The target is tRNA nucleotidyltransferase from Bacteroidota.

Target sequence: MSYNISSDSFQDPLLKPILESLSNYFLSIDVGFYVIGATARDLVLSYHGEKPGRATRDLDIAIAISNWEEFEAIKEGIVNINDFRKDVNQKQRFIFRDNYELDIVPFGDIMKEGDKVFWPPDEQVAISVLGFKEVGEAAEKYKIDEGVEIDVASLV

Starting binder sequence: GPLTLDEAYRRSLRFMADLEDEIAELGDPDYRDVRHIYPAPERDPDGGWTVTVYMHARSERARRNLVERHRAAFAALARRHPGIRYELVAQ

In silico complex, binder last:
């Protein structure tokens, strides 16, 4: 089952294009991703007729990976998509069309201590990804303008 | 009566939207180095709900500068959103 939403409700015109580009890329490599963070929150709020949060020019997604080499390969593939470049300071971040930030949260076999991802090479910074596998499996599909479908983080 | 999971979830989404607005109003340039991640609401033994929010700062400077102020903004907002226990875990 998918939830239909109109891109007319989007606060930034780049959100639809970035989601389309990512959907096409990840489909081409047979890797799933799901939308998390503020965009996921605001899509759910919007579907239920609630006011979204403050507009930002960013998108967070999660992907399941087996090792850091796979993550690096995916990042290079994203750079090869039209309009993406790597951020100079943040290893998980990309810039879309010089204006919109993309952060990628990897999880899966790279997790340590049961639930944490430590960013190489210094591994001083960790995030908890507890439950990301289950949330990704329970993610709900949102169809944008009767076109591209994306998986969005959900409860259950 | 107690909140359902769906009601707790929707309230937590509102809380998170408001939290990010409050943090942005602090005007600290380091806030771009902070990420909030939280799991689904968890049922407490007393029948209430807890939402645990993980705050993650991507740089040591952001961590030191923001932990105290971010925690204070979080606590103030949680007091304005009764019915759910919001907890912040700084990492």
């Amino acid at each position: 089952m998918s939830y239909n939403i109109s891109s007319d409700s989007f606060q930034d015109p780049l959100l639809k294009p970035i989601l389309e580009s990512l959907s096409n890329y990840f489909l081409s490599i047979d890797v799933g991703f799901y939308v998390i963070g503020a965009t996921a929150r605001d899509l759910v709020l919007s579907y239920h007729g609630e006011k979204p949060g403050r507009a930002t020019r960013d998108l967070d997604i999660a992907i399941a990976i087996s090792n850091w080499e796979e993550f690096e390969a995916i990042k290079e593939g994203i750079v090869n998509i039209n309009d993406f470049r790597k951020d100079v300071n943040q290893k998980q971040r990309f810039i879309f069309r010089d204006n919109y930030e993309l952060d990628i949260v990897p999880f899966g076999d790279i997790m340590k201590e049961g639930d944490k991802v430590f960013w190489p090479p210094d591994e001083q910074v960790a995030i908890s990804v507890l439950g990301f596998k289950e949330v990704g499996e329970a993610a709900e599909k949102y169809k944008i303008d009767e076109g591209v479908e994306i998986d969005v983080a959900s409860l259950v | 009566g107690p909140l359902t999971l769906d009601e707790a979830y929707r309230r937590s989404l509102r809380f998170m939207a408001d939290l990010e607005d409050e943090i942005a109003e602090l005007g600290d340039p380091d806030y771009r180095d902070v990420r909030h991640i939280y799991p689904a609401p968890e049922r407490d033994p007393d029948g209430g709900w807890t939402v645990t929010v993980y705050m993650h700062a991507r740089s040591e400077r952001a961590r030191r500068n923001l932990v105290e102020r971010h925690r204070a903004a979080f606590a103030a907002l949680a007091r304005r959103h009764p019915g759910i226990r919001y907890e912040l875990v700084a990492q």

All structures here, and all verdicts on whether binding rises, falls or holds steady, are computed rather than measured.

## L13E

Leu13 lies in the binder's first helix. The starting design cannot be placed reliably on the target, so its residues have no known partners. How does the L13E mutant bind compared with this parent sequence?

It is predicted to bind more weakly, and its position remains uncertain. A charged side chain may be a poor replacement for a hydrophobic one here, but no contacts are available to confirm that.

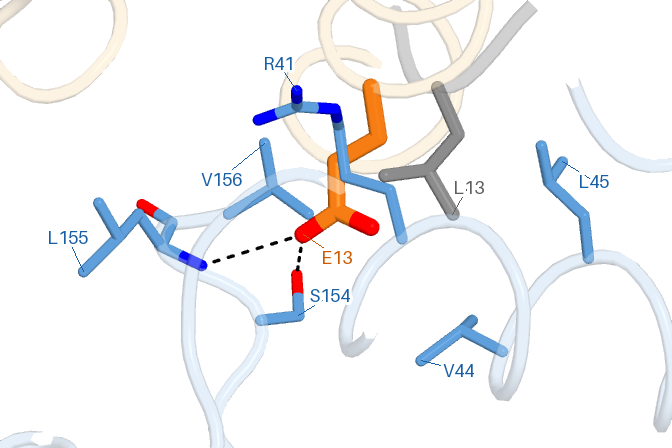
L13E near target Arg41, Val44 and Leu45, with the old side chain in gray, the new one in orange and target residues in blue. Throughout, dashed lines are the polar contacts of just the one model drawn; the discussion ignores those that don't recur across predictions.

## Y9V

Y9V replaces an aromatic ring in the same helix, also without known partners, with a small branched side chain. Does it make the binder stick better?

No, predicted binding stays roughly where it was. With neither version docking convincingly, this says little about what the position needs.

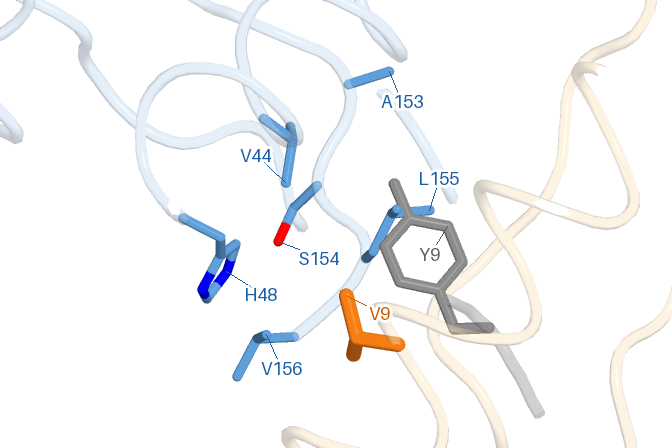
Y9V with target Val44, His48, Ser154 and Leu155.

## A17E

A17E puts a longer, acidic side chain at another first-helix position whose contacts are unknown. If only mutants that improve binding are worth making, does this one qualify?

It does not, as predicted binding goes down. Glutamate may be too large or too polar here, though the binding mode is too uncertain to tell.

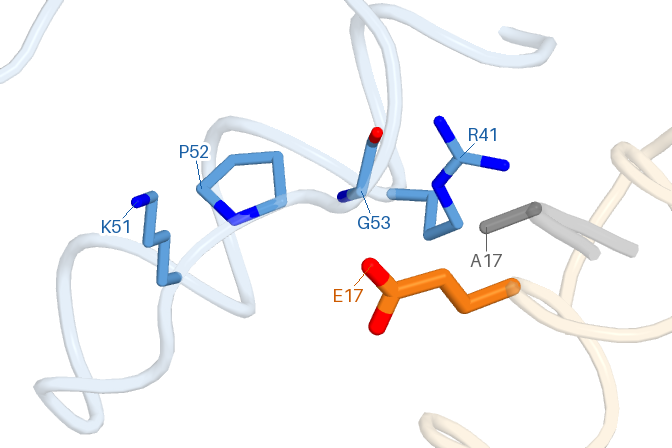
A17E with target Arg41, Lys51, Pro52 and Gly53.

## R14W and D21W

These substitutions exchange two charged residues of the first helix, neither with an established partner, for tryptophans. In which direction do they push binding?

Downward, according to the prediction. The added aromatic surface produces no dependable docking, and the loss cannot be assigned to either substitution alone.

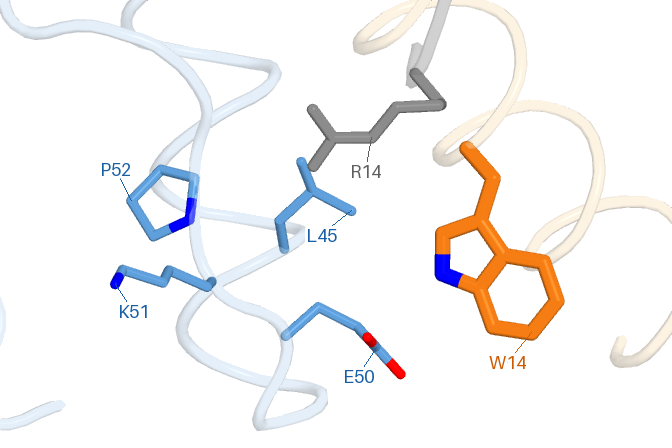
R14W with target Leu45, Glu50, Lys51 and Pro52.

## E20L

Glu20, in the first helix, has no assignable contacts either, and E20L removes its negative charge. Does the binder become less sticky?

Yes, it is predicted to be less sticky, and it still finds no settled position. The acidic group may be useful here, although no contact demonstrates it.

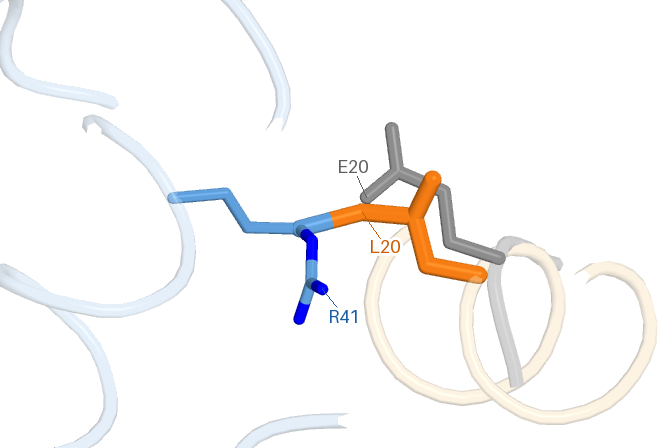
E20L near target Arg41, with the old binder laid onto the new pose.

## R32D

R32D reverses the charge of a binder loop residue with no known partner. How does this mutant compare with the parent sequence?

It is expected to bind about as well. Asp32 makes no lasting contact with the target, which may be why it brings no gain. The starting design remains the parent sequence.

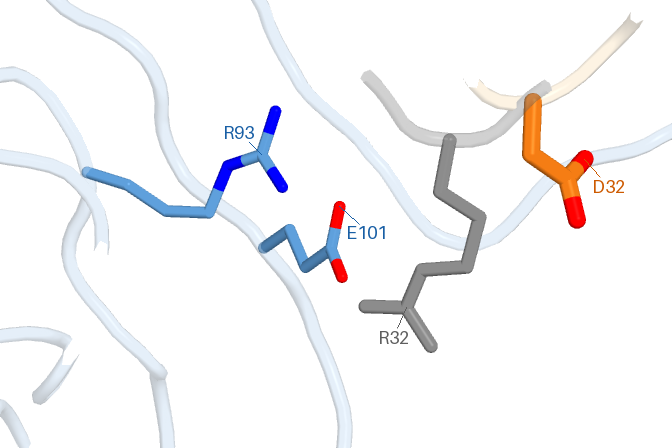
R32D with target Arg93 and Glu101.

## E20D

E20D keeps the negative charge of the still unplaced Glu20 but shortens the side chain by one carbon. Does the binder stick better?

Yes, predicted binding improves. The binder now has a defined position, with Asp20 forming a salt bridge to Arg41 in a target helix. Since leucine fared worse than glutamate and aspartate better, both charge and reach seem to matter: the shorter, less flexible side chain may hold the charge where the arginine can meet it. E20D is carried into the parent sequence.

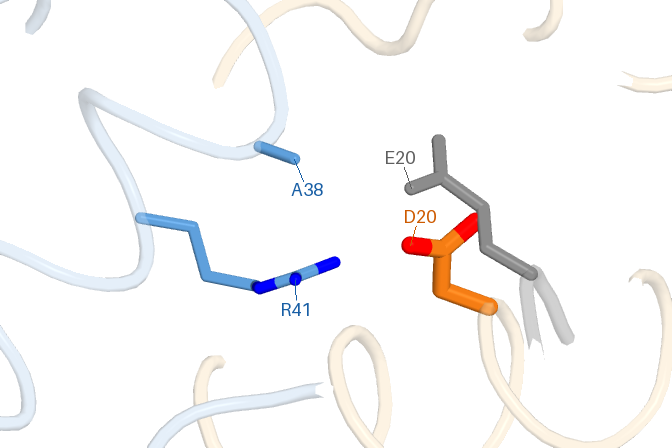
E20D with target Ala38 and Arg41.

## M16S

One helical turn from Asp20, the binder's Met16 forms a backbone hydrogen bond to target Arg41. Does M16S qualify as a mutant that improves binding?

It does not, because predicted binding is flat. Ser16 keeps the backbone bond and adds a hydrogen bond through its hydroxyl. That gain may be offset by the cost of removing water from polar groups, or by serine's lower preference for helices. The substitution is not kept here.

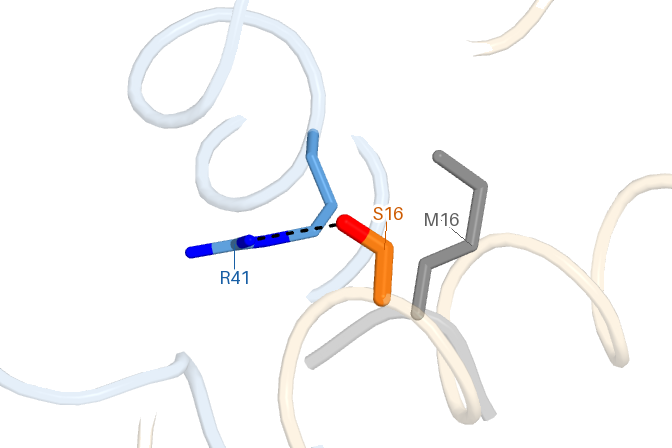
M16S with target Arg41.

## R14Y

The binder's Arg14 donates a hydrogen bond to the backbone of Lys51, in a target loop. Which way does R14Y push binding?

Sharply downward in the prediction, and the binder no longer docks reliably. A rigid ring probably cannot reproduce the reach and hydrogen bonding of arginine. The earlier loss with tryptophan here fits that reading, although that mutant carried a second substitution.

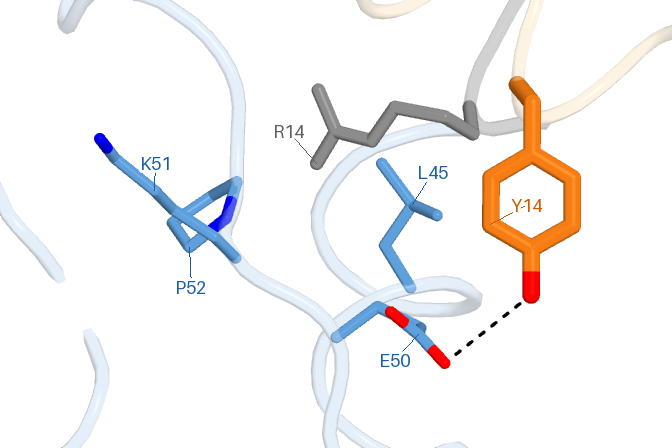
R14Y with target Leu45, Glu50, Lys51 and Pro52.

## H36F and P39L

In the binder's first strand, His36 grazes target Gly37, and Pro39 lightly brushes target Leu155. With H36F and P39L together, does the binder become less sticky?

Yes, it is predicted to be less sticky, and its placement becomes uncertain. Both new side chains are larger and hydrophobic, but this mutant cannot show which is responsible.

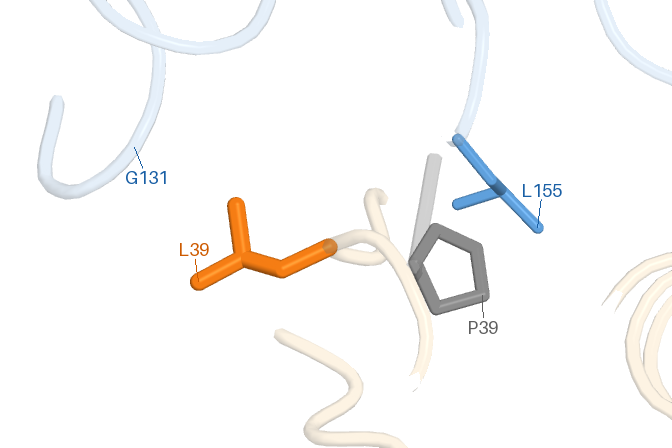
P39L with target Gly131 and Leu155.

## M16S and P41I

This mutant combines M16S, at the backbone bond to target Arg41, with P41I in the first strand, where the binder's Pro41 has no consistent contact. How does it bind compared with the parent sequence?

Predicted binding is much the same. Ser16 again adds its hydrogen bond, Ile41 just reaches target Leu155, and binder Arg10 gains a salt bridge to target Glu50. However, binder Ala40 loses its contact with Leu155, so the gains and losses may cancel.

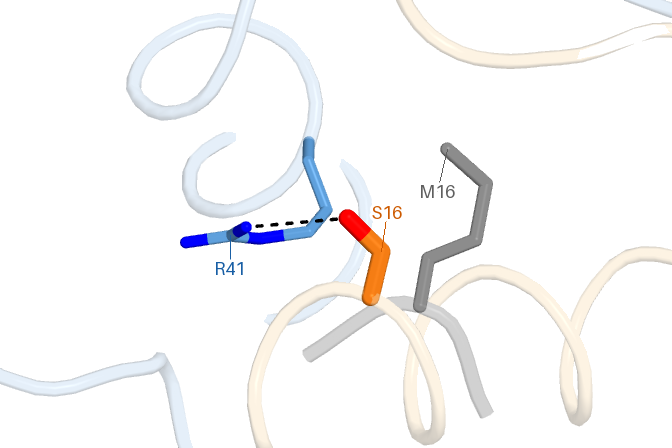
M16S with target Arg41.

## Y38F

Tyr38, in the binder's first strand, rests against target Arg41. Does removing its hydroxyl with Y38F make the binder stick better?

No, computed binding stays about level. Phe38 gives up the Arg41 contact and only skims target Leu155. The hydroxyl appears dispensable in this parent sequence, which still carries E20D alone.

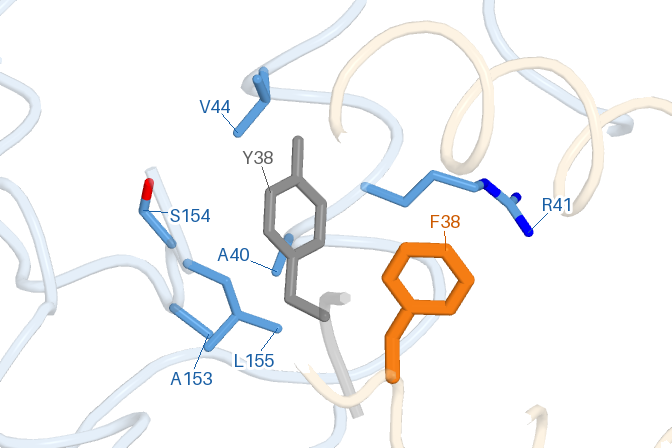
Y38F with target Arg41, Val44 and Leu155.

## M16S and P39L

Here M16S is paired with P39L. In the parent sequence, Met16 bonds through its backbone to target Arg41, and Pro39 sits at the edge of target Leu155. Does this pair qualify as an improvement?

It does, with a large rise in predicted binding. Ser16 makes both hydrogen bonds to Arg41, while Leu39 has no steady contact with the target. Elsewhere, binder Tyr9 settles against target Ser154, and binder Arg32 gains a hydrogen bond to the target's Arg57 backbone and a salt bridge to its Asp58. Binder Tyr38 leaves Arg41, and binder Ala40 leaves Leu155.

Because M16S alone changed little, Leu39 seems necessary for the gain, though it may need Ser16 beside it. Proline restricts the backbone and lacks an amide hydrogen, so replacing it may let the strand relax and the binder reseat. Both substitutions join E20D in the parent sequence.

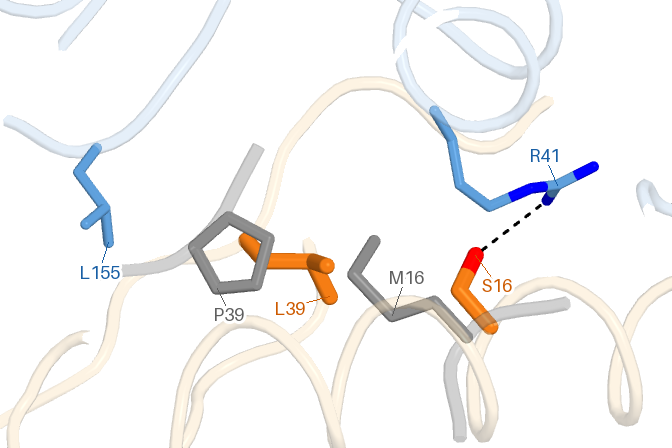
M16S and P39L with target Arg41 and Leu155.

## A17V and A24E

Two alanines in the binder's first helix lie against target arginines, Ala17 against Arg41 and Ala24 against Arg54. In which direction do A17V and A24E together push binding?

Steeply downward, by the prediction. Val17 touches Arg41 and target Gly53, while Glu24 and binder Asp21 both form salt bridges to Arg54. Yet Asp21 loses its hydrogen bond to the Arg54 backbone, and binder Arg32 loses its links to target Arg57 and Asp58.

Larger side chains may displace the helix, which would also fit the A17E result, although neither substitution is isolated here. New salt bridges do not guarantee a better interface.

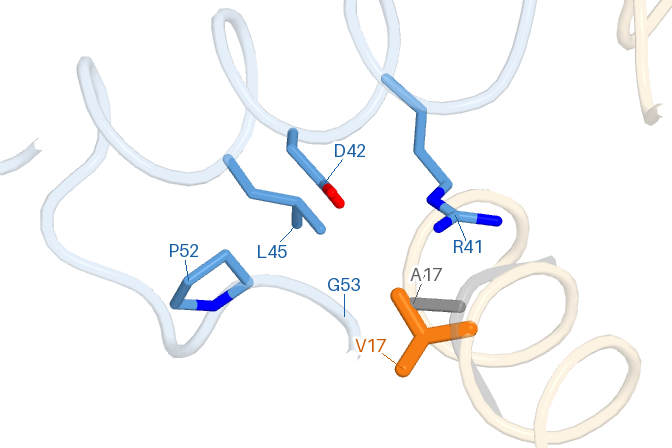
A17V with target Arg41, Leu45, Pro52 and Gly53.

## R35E

Arg35, in the binder's first strand, forms salt bridges with target Asp58, Asp60, Glu101 and Asp103, while lying near the like charge of target Arg93. Does R35E make the binder less sticky?

Yes, it is predicted to be far less sticky. Glu35 holds no steady contact, binder Tyr9 parts from target Ser154, and binder Arg32 loses its bond to the target's Arg57 backbone. The acidic patch on the target's strands probably repels glutamate, outweighing any attraction to Arg93.

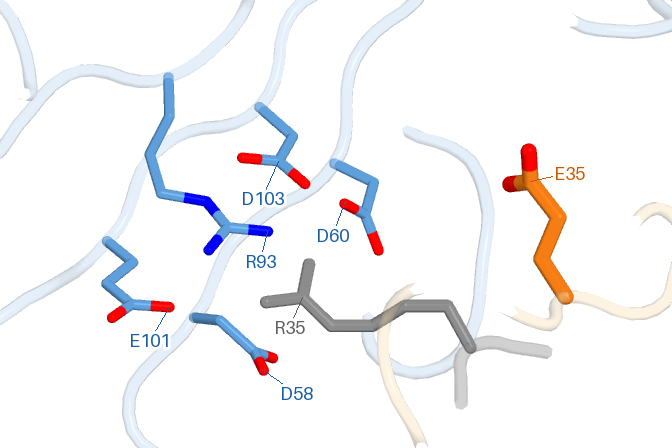
R35E with target Asp58, Asp60, Arg93, Glu101 and Asp103.

## Y9H

In the current parent sequence, the binder's Tyr9 lies against target Ser154 and Leu155. How does the Y9H mutant bind by comparison?

It is predicted to bind more weakly. His9 keeps Leu155 but loses Ser154, and a new contact between binder Ser16 and target Arg41 does not compensate. The smaller, more polar ring probably covers this loop less well. Y9V may have been neutral because that earlier parent sequence had no settled interface to lose.

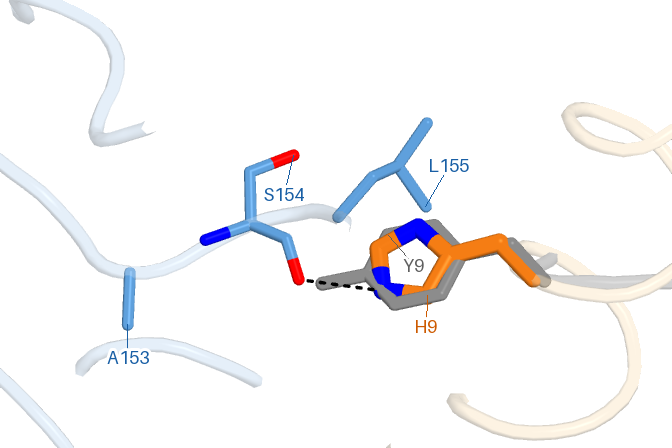
Y9H with target Ala153, Ser154 and Leu155.

## H36F

The binder's His36 now sits against Gly37 in a target loop. Does H36F on its own make the binder stick better?

No, predicted binding is much worse. Phe36 makes no stable contact, binder Arg10 leaves target His48, and binder Arg32 loses its bond to the target's Arg57 backbone. New contacts from binder Tyr9, Ser16 and Ala40, to target Val44, Arg41 and Leu155 respectively, suggest that the binder shifts.

Glycine exposes polar backbone, which may suit histidine better than a larger, nonpolar ring. H36F could therefore also explain the earlier loss when it accompanied P39L.

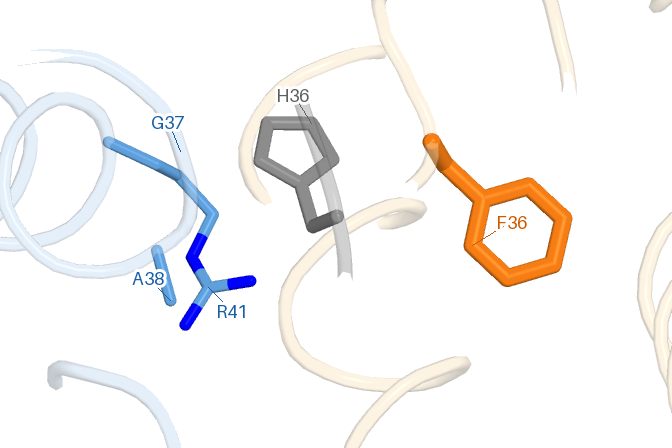
H36F with target Gly37, Ala38 and Arg41.

## Y9I

Y9I puts a branched hydrophobic side chain where the binder's Tyr9 meets target Ser154 and Leu155. Does it qualify as an improvement?

It does not, as predicted binding falls. Ile9 loses Ser154 and scarcely reaches Leu155. Binder Leu13 picks up a contact with Leu155, and binder Gln91 bonds to the backbone of target Leu130, but these fall short. Taken with Y9H, this suggests that the docked binder needs tyrosine's size and reach, beyond simply a ring or a hydrophobic group.

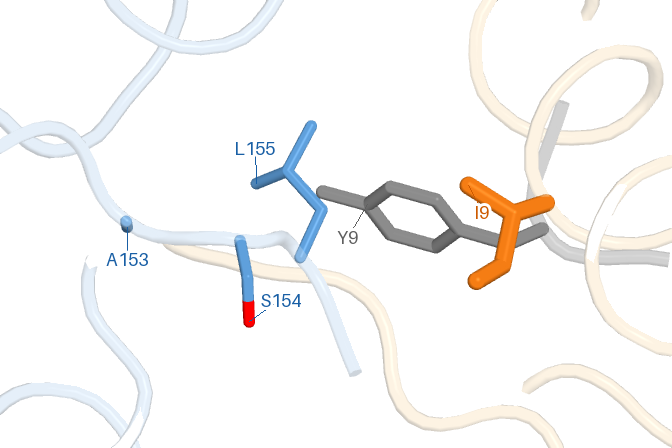
Y9I with target Ala153, Ser154 and Leu155.

## What this target wants

The best design carries M16S, E20D and P39L. It is predicted to bind far better than the starting design, with a confidently modelled interface.

Final binder sequence: GPLTLDEAYRRSLRFSADLDDEIAELGDPDYRDVRHIYLAPERDPDGGWTVTVYMHARSERARRNLVERHRAAFAALARRHPGIRYELVAQ

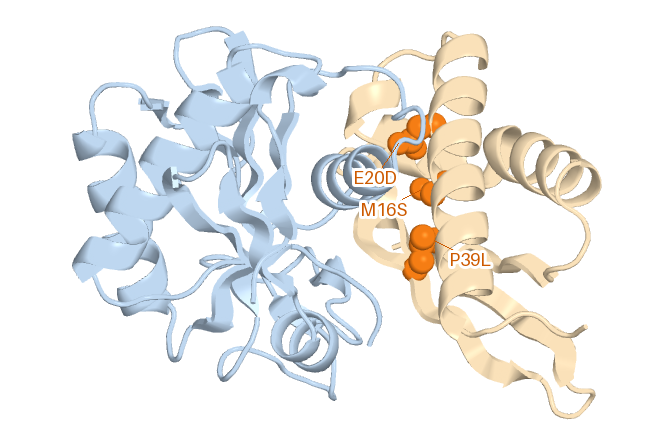
The whole final complex, with the target in pale blue, the binder in pale orange and the side chains that differ from the start as orange spheres.

The predictions favor a binder that meets two oppositely charged sites. Target Arg41 takes a short acid at binder position 20 and hydrogen bonds from Ser16, with Ala17 close by. The acidic patch of target Asp58, Asp60, Glu101 and Asp103 calls for arginine at binder position 35. Binder Arg32 and Arg58 also reach this patch in the model, though neither was varied in the final design.

Around those sites, the predictions favor tyrosine at binder position 9 against target Ser154 and Leu155, arginine at 14 for the target's Lys51 backbone, and histidine at 36 beside target Gly37. Binder Leu13 covers target Val44 and Leu45, while binder Ile37 and Tyr38 meet target Phe132. Leucine is preferred to proline at 39 when Ser16 is present, apparently for an indirect reason.

The substitutions to avoid, on these predictions, are an acid at 13, 17 or 35, leucine at 20, tyrosine at 14, phenylalanine at 36, smaller side chains at 9 in the docked binder, and enlarging positions 17 and 24 together.